# Reading a nanobody interface on RsfS

The target is RsfS, a ribosomal silencing factor from Gammaproteobacteria. The site combines helices, strands and loops, with acidic side chains alongside hydrophobic ones. Every complex here is modeled, so structures and binding outcomes are predictions, not measurements.

Target sequence: MNSKNIELSLVNELDNSKAHDVVTINVSKITSEMMSMIIATGNSTRHVRSVSMAITEFAKNQDIKVIGIEGQNSGEWVLIDLGDTVVHVMLSETRKLYDLEKLWSQPKSAS

Starting nanobody: QVQLVESGGGSVQAGGSLRLSCVASGDTSNILSMGWFRQAPGKEREGVAALRPVFGSTYYADSVKGRFTVSLDNAKNTVYLQMNSLKPEDTALYYCAASNLVFRNILSASYYGYWGQGTQVTVSA

Here is the predicted structure of the unmutated complex.
């Protein structure tokens, strides 16, 4: 079970679901909870929910345990925790506001 | 920079209730986790209850589940801890904490970068 192959498969599934601006960030040097984050943008709350459902079904079909899902009701930002990889599907304005790419791309000292 | 100010602590008899408040101020737009921690004399700080403001999800330590409720008032940037059915073992200094990160173990103090000064809760038998 190679986490890199899982990441690539998730990116492909996001593309198949018409999500855009797909970015993968290696966070293994920042936290021990996961290896990577994948961030993608949906066009509407319905699209974000639809993409998140597709990712969840894809994970189940690959026997990848879905540890948690947050935000599906709103559809502004859905977080899908797959263990070694966490997928974020967001509206464009929400993605800009929280700017996860900047927060997680810089080294951080333990407090 | 985020400042956290707790209030609402005090003394109460076992079985009683208290509501703690934590007002967040400063650059609060990117806070992704908020929680309550407590430290009794001679013990390590432990997570009590937490929430993710963006998602509204809540998390509780087993020892307080069913008795404590954490909630958020976004308009006031205030997180509350409603503590019911209090027991002497709930006696502790209670801290509010916040983080700019989303992480799985939301009750782990090590991931929180912003802390309040604490408010004392004392529960007498």
């Amino acid at each position: 079970m190679n986490s890199k192959n899982i990441e690539l498969s998730l990116v492909n599934e996001l593309d198949n679901s018409k999500a855009h601006d797909v970015v993968t960030i290696n966070v293994s040097k920042i936290t021990s909870e996961m290896m990577s984050m994948i961030i993608a943008t949906g066009n509407s709350t319905r699209h974000v929910r639809s993409v998140s459902m597709a990712i969840t079904e894809f994970a189940k079909n690959q026997d990848i345990k879905v540890i948690g899902i947050e935000g599906q009701n709103s559809g502004e930002w859905v977080l899908i925790d797959l263990g070694d990889t966490v997928v974020h599907v967001m509206l464009s304005e929400t993605r800009k506001l929280y700017d996860l790419e900047k927060l997680w791309s810089q080294p951080k000292s333990a407090s | 920079q985020v400042q956290l100010v707790e209030s609402g602590g005090g003394s109460v008899q076992a079985g009683g209730s208290l509501r703690l408040s934590c007002v967040a101020s400063g650059d609060t737009s990117n806070i992704l986790s908020m929680g309550w921690f407590r430290q009794a004399p001679g013990k390590e700080r432990e997570g009590v209850a937490a929430l993710r403001p963006v998602f509204g999800s809540t998390y509780y330590a087993d020892s307080v589940k069913g008795r404590f409720t954490v909630s958020l008032d976004n308009a006031k940037n205030t997180v509350y801890l409603q503590m019911n059915s209090l027991k002497p073992e709930d006696t502790a200094l209670y801290y509010c904490a916040a983080s700019n990160l989303v992480f799985r173990n939301i009750l782990s103090a090590s991931y929180y970068g912003y802390w309040g000064q604490g408010t004392q809760v004392t529960v007498s038998a």

Numbering runs sequentially along each chain, without an antibody scheme. Every mutation is in the nanobody, and each step is compared with the parent sequence, the best design so far.

## The three CDR loops

Step 1. CDR3 Arg104 forms a salt bridge with target Asp81, hydrogen-bonds to Glu33 and Gly83, and rests on Ile67. Tyr111 lies against target Glu33. What do p.Arg104Leu and p.Tyr111Trp do?

Prediction: The variant underperforms badly in silico and has no reliable pose. Leucine cannot form a salt bridge, though the bulkier tryptophan may share the blame.

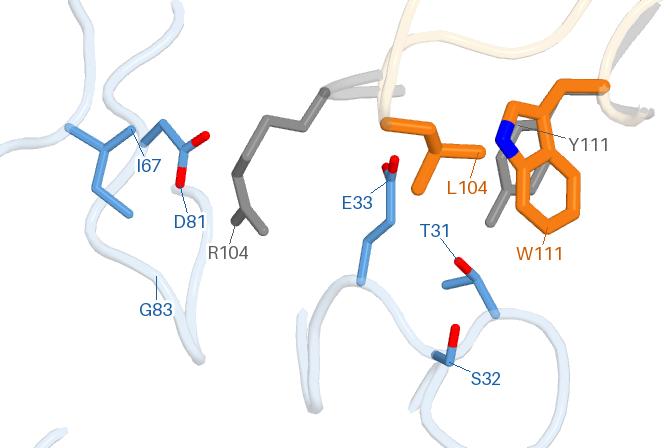
Mutations p.Arg104Leu and p.Tyr111Trp, laid onto the parent's pose near target Glu33, Ile67 and Asp81, with old side chains gray, new ones orange and target residues blue. Here and below, any dashes link polar atoms that lie close in one sampled model; the text counts only contacts that most of the models share.

Step 2. CDR1 Thr28 has no lasting target contact, while CDR3 Leu101 meets target Trp104. How do p.Thr28Ile and p.Leu101Phe fare?

Prediction: They are about level by the score, so the parent stays. Ile28 also lacks a steady partner. Phe101 adds target Leu103 and nanobody Asn30 settles against target Tyr98, without evident benefit.

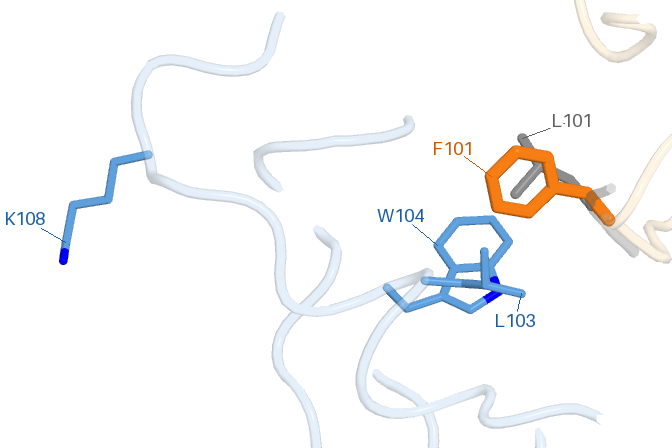
Mutation p.Leu101Phe beside target Leu103 and Trp104.

Step 3. CDR2 Val54 sits against target Trp77 and Tyr98, and CDR3 Phe103 grazes target Glu33. What follows from p.Val54Gly with p.Phe103Asn?

Prediction: The pair is far inferior by the score, and its placement is uncertain. Glycine plausibly leaves a gap beside the two rings, but neither mutation is tested alone.

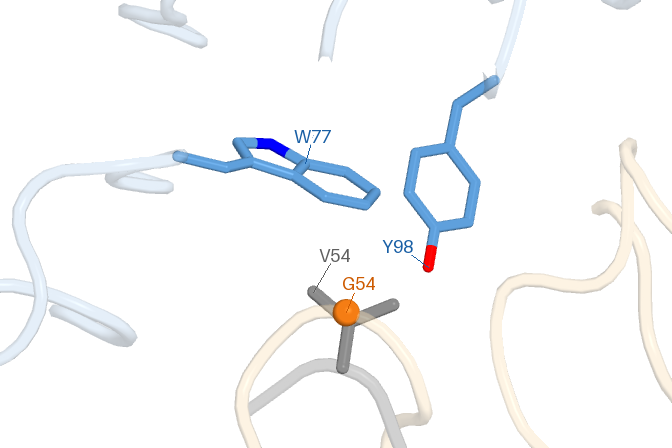
Mutation p.Val54Gly beside target Trp77 and Tyr98.

Step 4. CDR2 Phe55 covers target Glu70, Gly71, Trp77 and Leu79, and Leu101 touches target Trp104. How do p.Phe55Met and p.Leu101Tyr compare?

Prediction: In silico they underperform severely, with no dependable pose. Flexible methionine may replace a flat ring poorly, or tyrosine's hydroxyl may be unwelcome in hydrophobic surroundings.

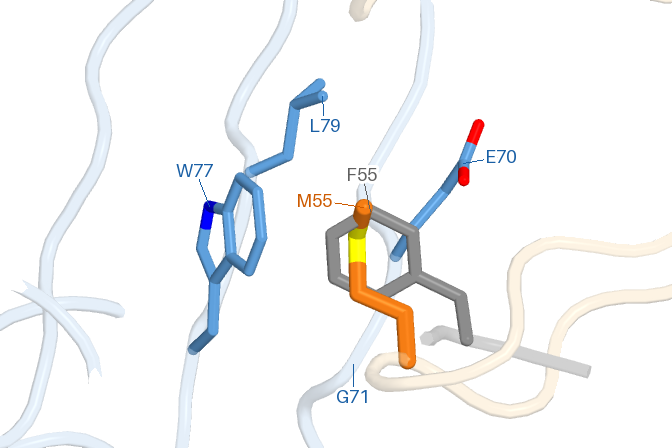
Mutation p.Phe55Met among target Glu70, Gly71, Trp77 and Leu79.

Step 5. Tyr111 leans on target Glu33. What is the effect of p.Tyr111Asn alone?

Prediction: It outperforms the parent in silico and is carried forward. Asn111 only brushes Glu33, but nanobody Leu101, Val102 and Phe103 now rest on target Leu103, Leu79 and Glu33, respectively. A smaller side chain may let CDR3 settle closer.

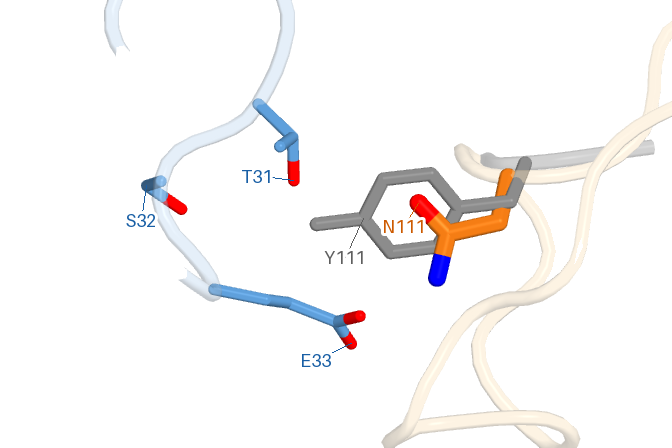
Mutation p.Tyr111Asn near target Thr31, Ser32 and Glu33.

## The helical patch and the acidic residues

Step 6. CDR1 Asn30 skims target Leu97 and Tyr98, while Leu101 contacts target Leu103 and Trp104. What happens with p.Asn30Gln and p.Leu101Ala?

Prediction: The score hardly moves, and neither is kept. Gln30 hydrogen-bonds to the Leu97 backbone, while Ala101 retains only Trp104. The gain and loss may cancel, or both may be minor.

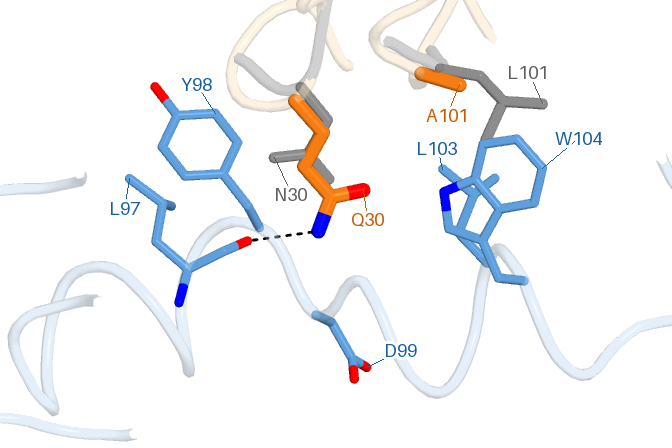
Mutations p.Asn30Gln and p.Leu101Ala near target Leu97, Tyr98, Leu103 and Trp104.

Step 7. Arg104 engages target Glu33, Ile67, Asp81 and Gly83. What does p.Arg104Ile do by itself?

Prediction: It is greatly inferior by the score, with no trustworthy pose. This isolates the arginine, whose charge and side-chain hydrogen bonds probably anchor CDR3.

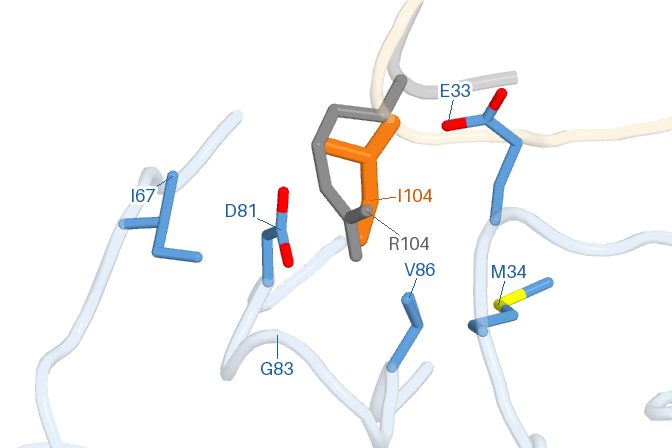
Mutation p.Arg104Ile among target Glu33, Ile67, Asp81 and Gly83.

Step 8. Phe55 spans target Glu70, Gly71, Trp77 and Leu79, and CDR2 Tyr59 hydrogen-bonds to that glutamate. How do p.Phe55Tyr and p.Tyr59His fare?

Prediction: They underperform heavily in silico, leaving the pose unresolved. The added hydroxyl may crowd position 55, or the shorter histidine may miss Glu70.

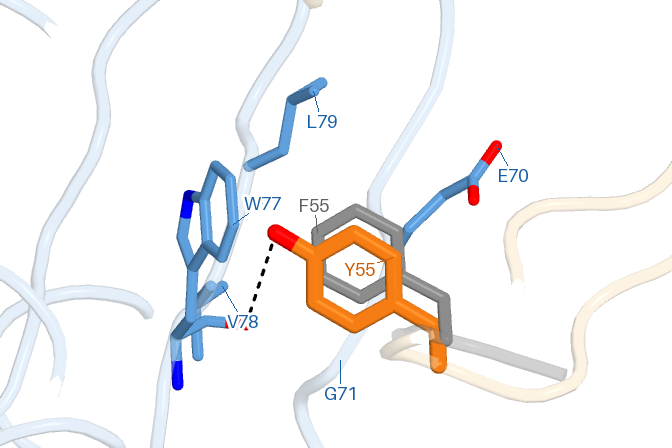
Mutation p.Phe55Tyr beside target Glu70, Gly71, Trp77 and Leu79.

Step 9. CDR1 Ser29 scarcely reaches target Tyr98, and CDR2 Arg52 forms a salt bridge with target Glu70. What comes of p.Ser29Leu and p.Arg52Lys?

Prediction: Superior by the score, this variant becomes the parent sequence. Leu29 lies against target Leu97, and Lys52 preserves the salt bridge. Added hydrophobic contact is a plausible cause, although the two effects cannot be separated.

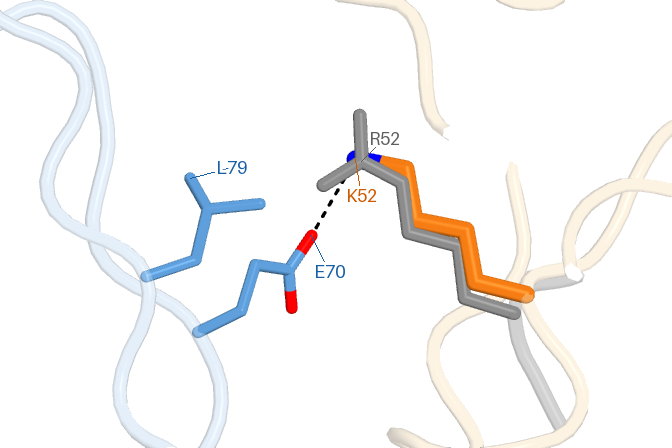
Mutation p.Arg52Lys near target Glu70 and Leu79.

Step 10. Arg104 still contacts target Glu33, Ile67, Asp81 and Gly83. How does p.Arg104Ile behave in this parent?

Prediction: It underperforms in silico, less drastically than before. Ile104 touches Ile67 and Asp81 without polar bonds, and nanobody Asn105 loses its backbone bond to Glu33. Nanobody Leu101 slips off target Leu103. New CDR1 contacts with target Tyr98 and Leu103 may cushion the loss.

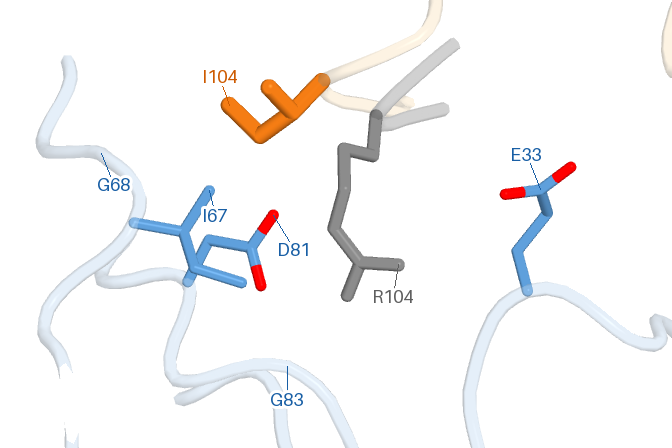
Mutation p.Arg104Ile near target Glu33, Ile67 and Asp81.

Step 11. Leu101 rests on target Leu103 and Trp104. What does p.Leu101Phe do alone?

Prediction: It ties approximately with the parent in silico and is not retained. The ring meets the same two residues, so its extra bulk apparently adds little.

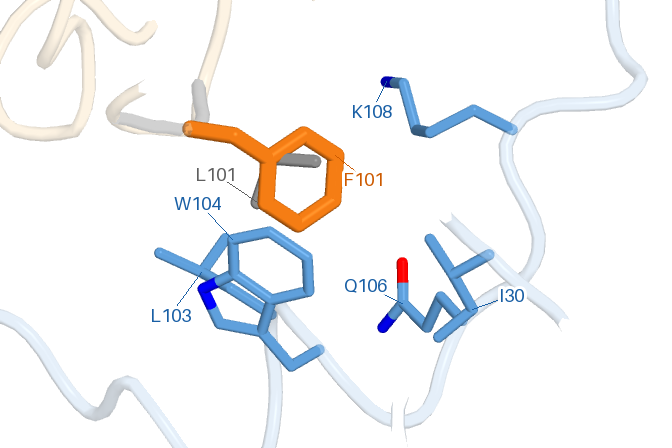
Mutation p.Leu101Phe near target Ile30, Leu103 and Trp104.

Step 12. CDR2 Ser57 hydrogen-bonds to target Glu70. CDR3 Asn105 lies against target Glu33 and bonds to it through the backbone. How do p.Ser57Leu and p.Asn105Tyr compare?

Prediction: The pair is inferior by the score. Tyr105 keeps both interactions, whereas Leu57 touches Glu70 without a hydrogen bond. Replacing a hydroxyl with hydrocarbon beside a carboxylate is the likelier cost.

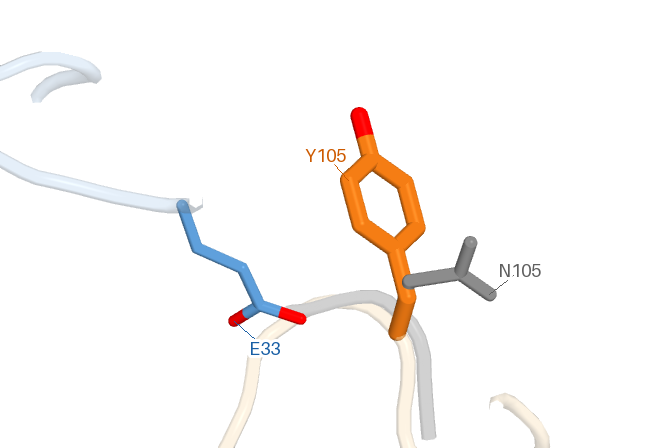
Mutation p.Asn105Tyr beside target Glu33.

Step 13. Phe55 covers target Glu70, Gly71, Trp77 and Leu79, while Arg104 pairs with target Asp81. What follows from p.Phe55Leu and p.Arg104Lys?

Prediction: The variant underperforms by a wide margin in silico. Lys104 keeps the salt bridge and hydrogen bonds but exchanges target Ile67 for Val86. Leu55 loses Glu70 and Gly71. The missing ring is a reasonable suspect, though lysine is not cleared.

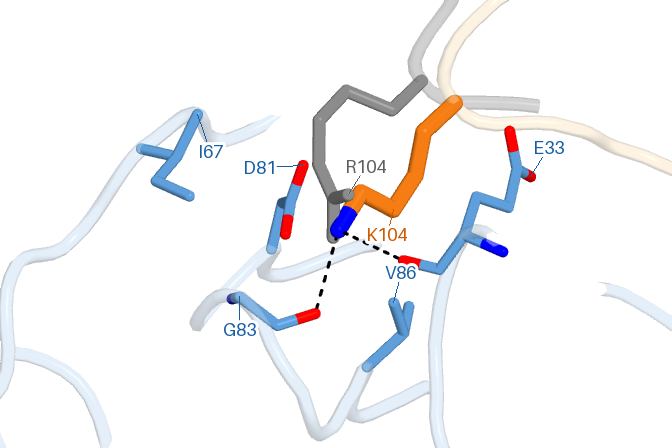
Mutation p.Arg104Lys among target Glu33, Ile67, Asp81, Gly83 and Val86.

## The hydrophobic surfaces and their polar rim

Step 14. Val54 touches target Trp77 and Tyr98, and Phe55 covers target Glu70, Gly71, Trp77 and Leu79. What do p.Val54Leu and p.Phe55Gln do?

Prediction: They are far inferior by the score, and no convincing pose emerges. Polar glutamine probably suits this patch poorly, and leucine may crowd it.

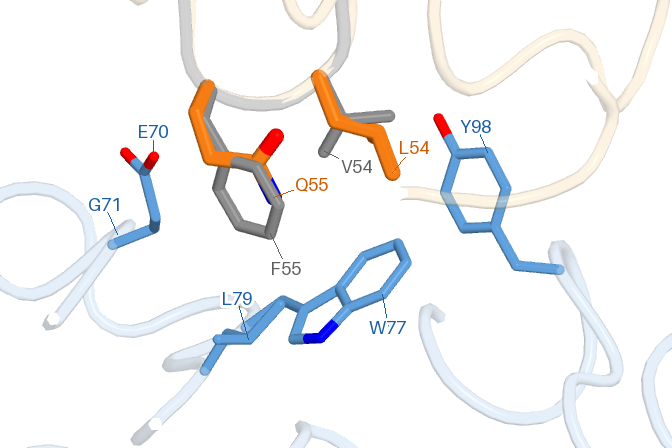
Mutations p.Val54Leu and p.Phe55Gln, laid onto the parent's pose near target Glu70, Trp77, Leu79 and Tyr98.

Step 15. Asn30 lightly touches target Leu97 and Tyr98, and Leu101 meets target Leu103 and Trp104. How do p.Asn30Trp and p.Leu101Phe fare?

Prediction: Together they strongly outperform the parent in silico, and both are kept. Trp30 lies against Tyr98 and Leu103 and hydrogen-bonds to the Tyr98 backbone. Phe101 now nestles among target Val27, Ile30, Thr31, Met34, Met37 and Trp104. Nanobody Leu32 and the Asn100 backbone also engage that tryptophan. Since Phe101 alone makes no clear difference in this parent, Trp30 seems necessary, perhaps helping the phenylalanine into the pocket.

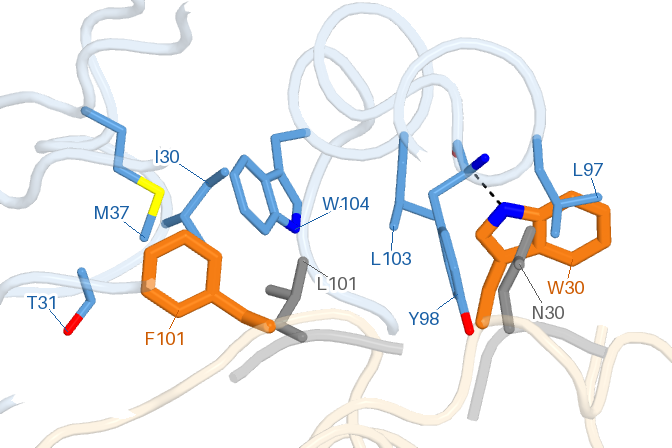
Mutations p.Asn30Trp and p.Leu101Phe among target Ile30, Met37, Tyr98, Leu103 and Trp104.

Step 16. Asn105 makes a backbone hydrogen bond to target Glu33, while CDR3 Ile106 has no steady partner. What happens with p.Asn105Lys and p.Ile106Met?

Prediction: The pair is superior by the score and joins the parent sequence. Lys105 keeps the bond and lies along Glu33, which now also hydrogen-bonds to nanobody Asn111. Met106 makes no lasting contact. Positive charge near the glutamate may help, although no salt bridge appears and neither mutation is isolated.

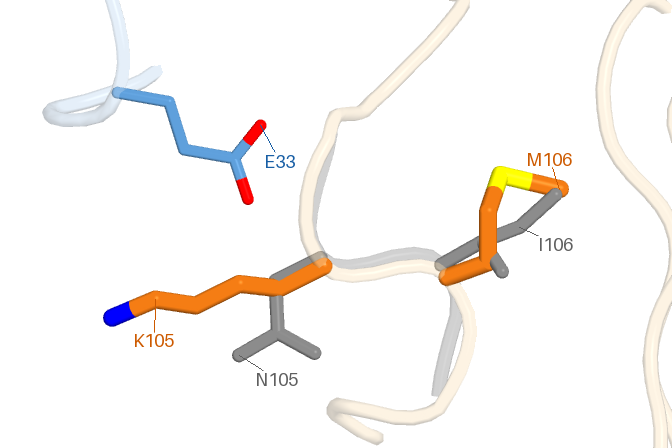
Mutations p.Asn105Lys and p.Ile106Met near target Glu33.

Step 17. Leu29 rests on target Leu97 and Tyr98, and Lys52 forms a salt bridge with target Glu70. What comes of p.Leu29Ser and p.Lys52Leu?

Prediction: They underperform sharply in silico, with no reliable placement. Earlier designs adopt a pose with Ser29, so the lost charge at position 52 is the stronger suspect.

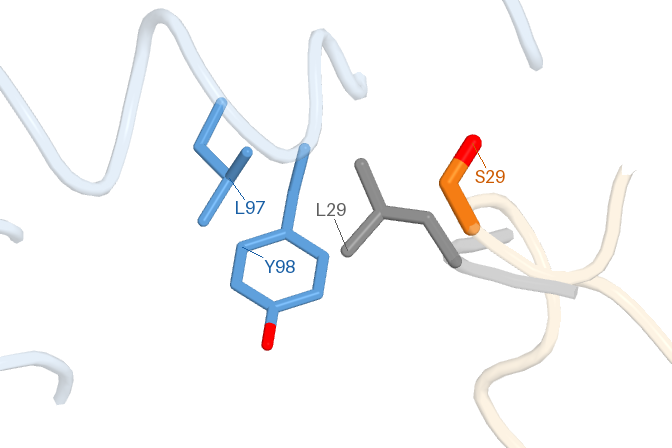
Mutation p.Leu29Ser beside target Leu97 and Tyr98.

## The whole interface

The best design comes from step 16. It is far superior to the start by the score, with a confidently modeled interface. It carries p.Ser29Leu, p.Asn30Trp, p.Arg52Lys, p.Leu101Phe, p.Asn105Lys, p.Ile106Met and p.Tyr111Asn.

Final nanobody: QVQLVESGGGSVQAGGSLRLSCVASGDTLWILSMGWFRQAPGKEREGVAALKPVFGSTYYADSVKGRFTVSLDNAKNTVYLQMNSLKPEDTALYYCAASNFVFRKMLSASNYGYWGQGTQVTVSA

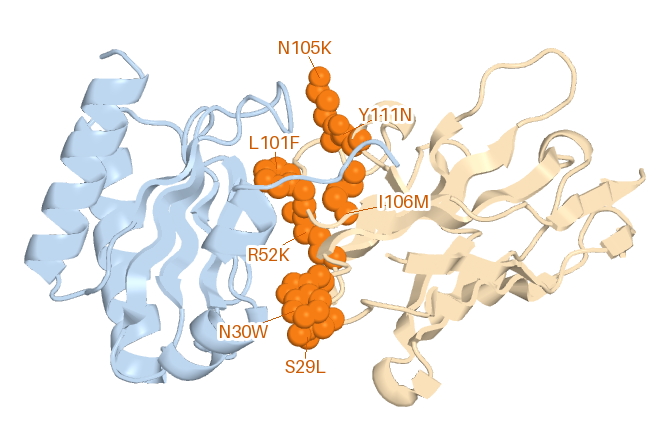
The final complex, with the target pale blue, the nanobody pale orange and side chains that differ from the start as orange spheres.

The predictions favor a nanobody that answers the target's acidic residues. Arg104 pairs with target Asp81, while lysine or arginine at 52 pairs with target Glu70, supported by hydrogen bonds from Ser57 and Tyr59. Near target Glu33, they favor small, polar Asn111 and, less certainly, Lys105.

They also favor well-fitted hydrophobic side chains: Val54 and Phe55 on target Trp77, Leu29 and Trp30 around target Tyr98, and Phe101, together with Trp30, in the pocket beside target Trp104.

Avoid hydrophobic replacements at nanobody positions 52, 57 and 104, and be wary of changing Val54 or Phe55. Every variant that does so fares worse in the models, although only at position 104 is the cost shown by a single mutation.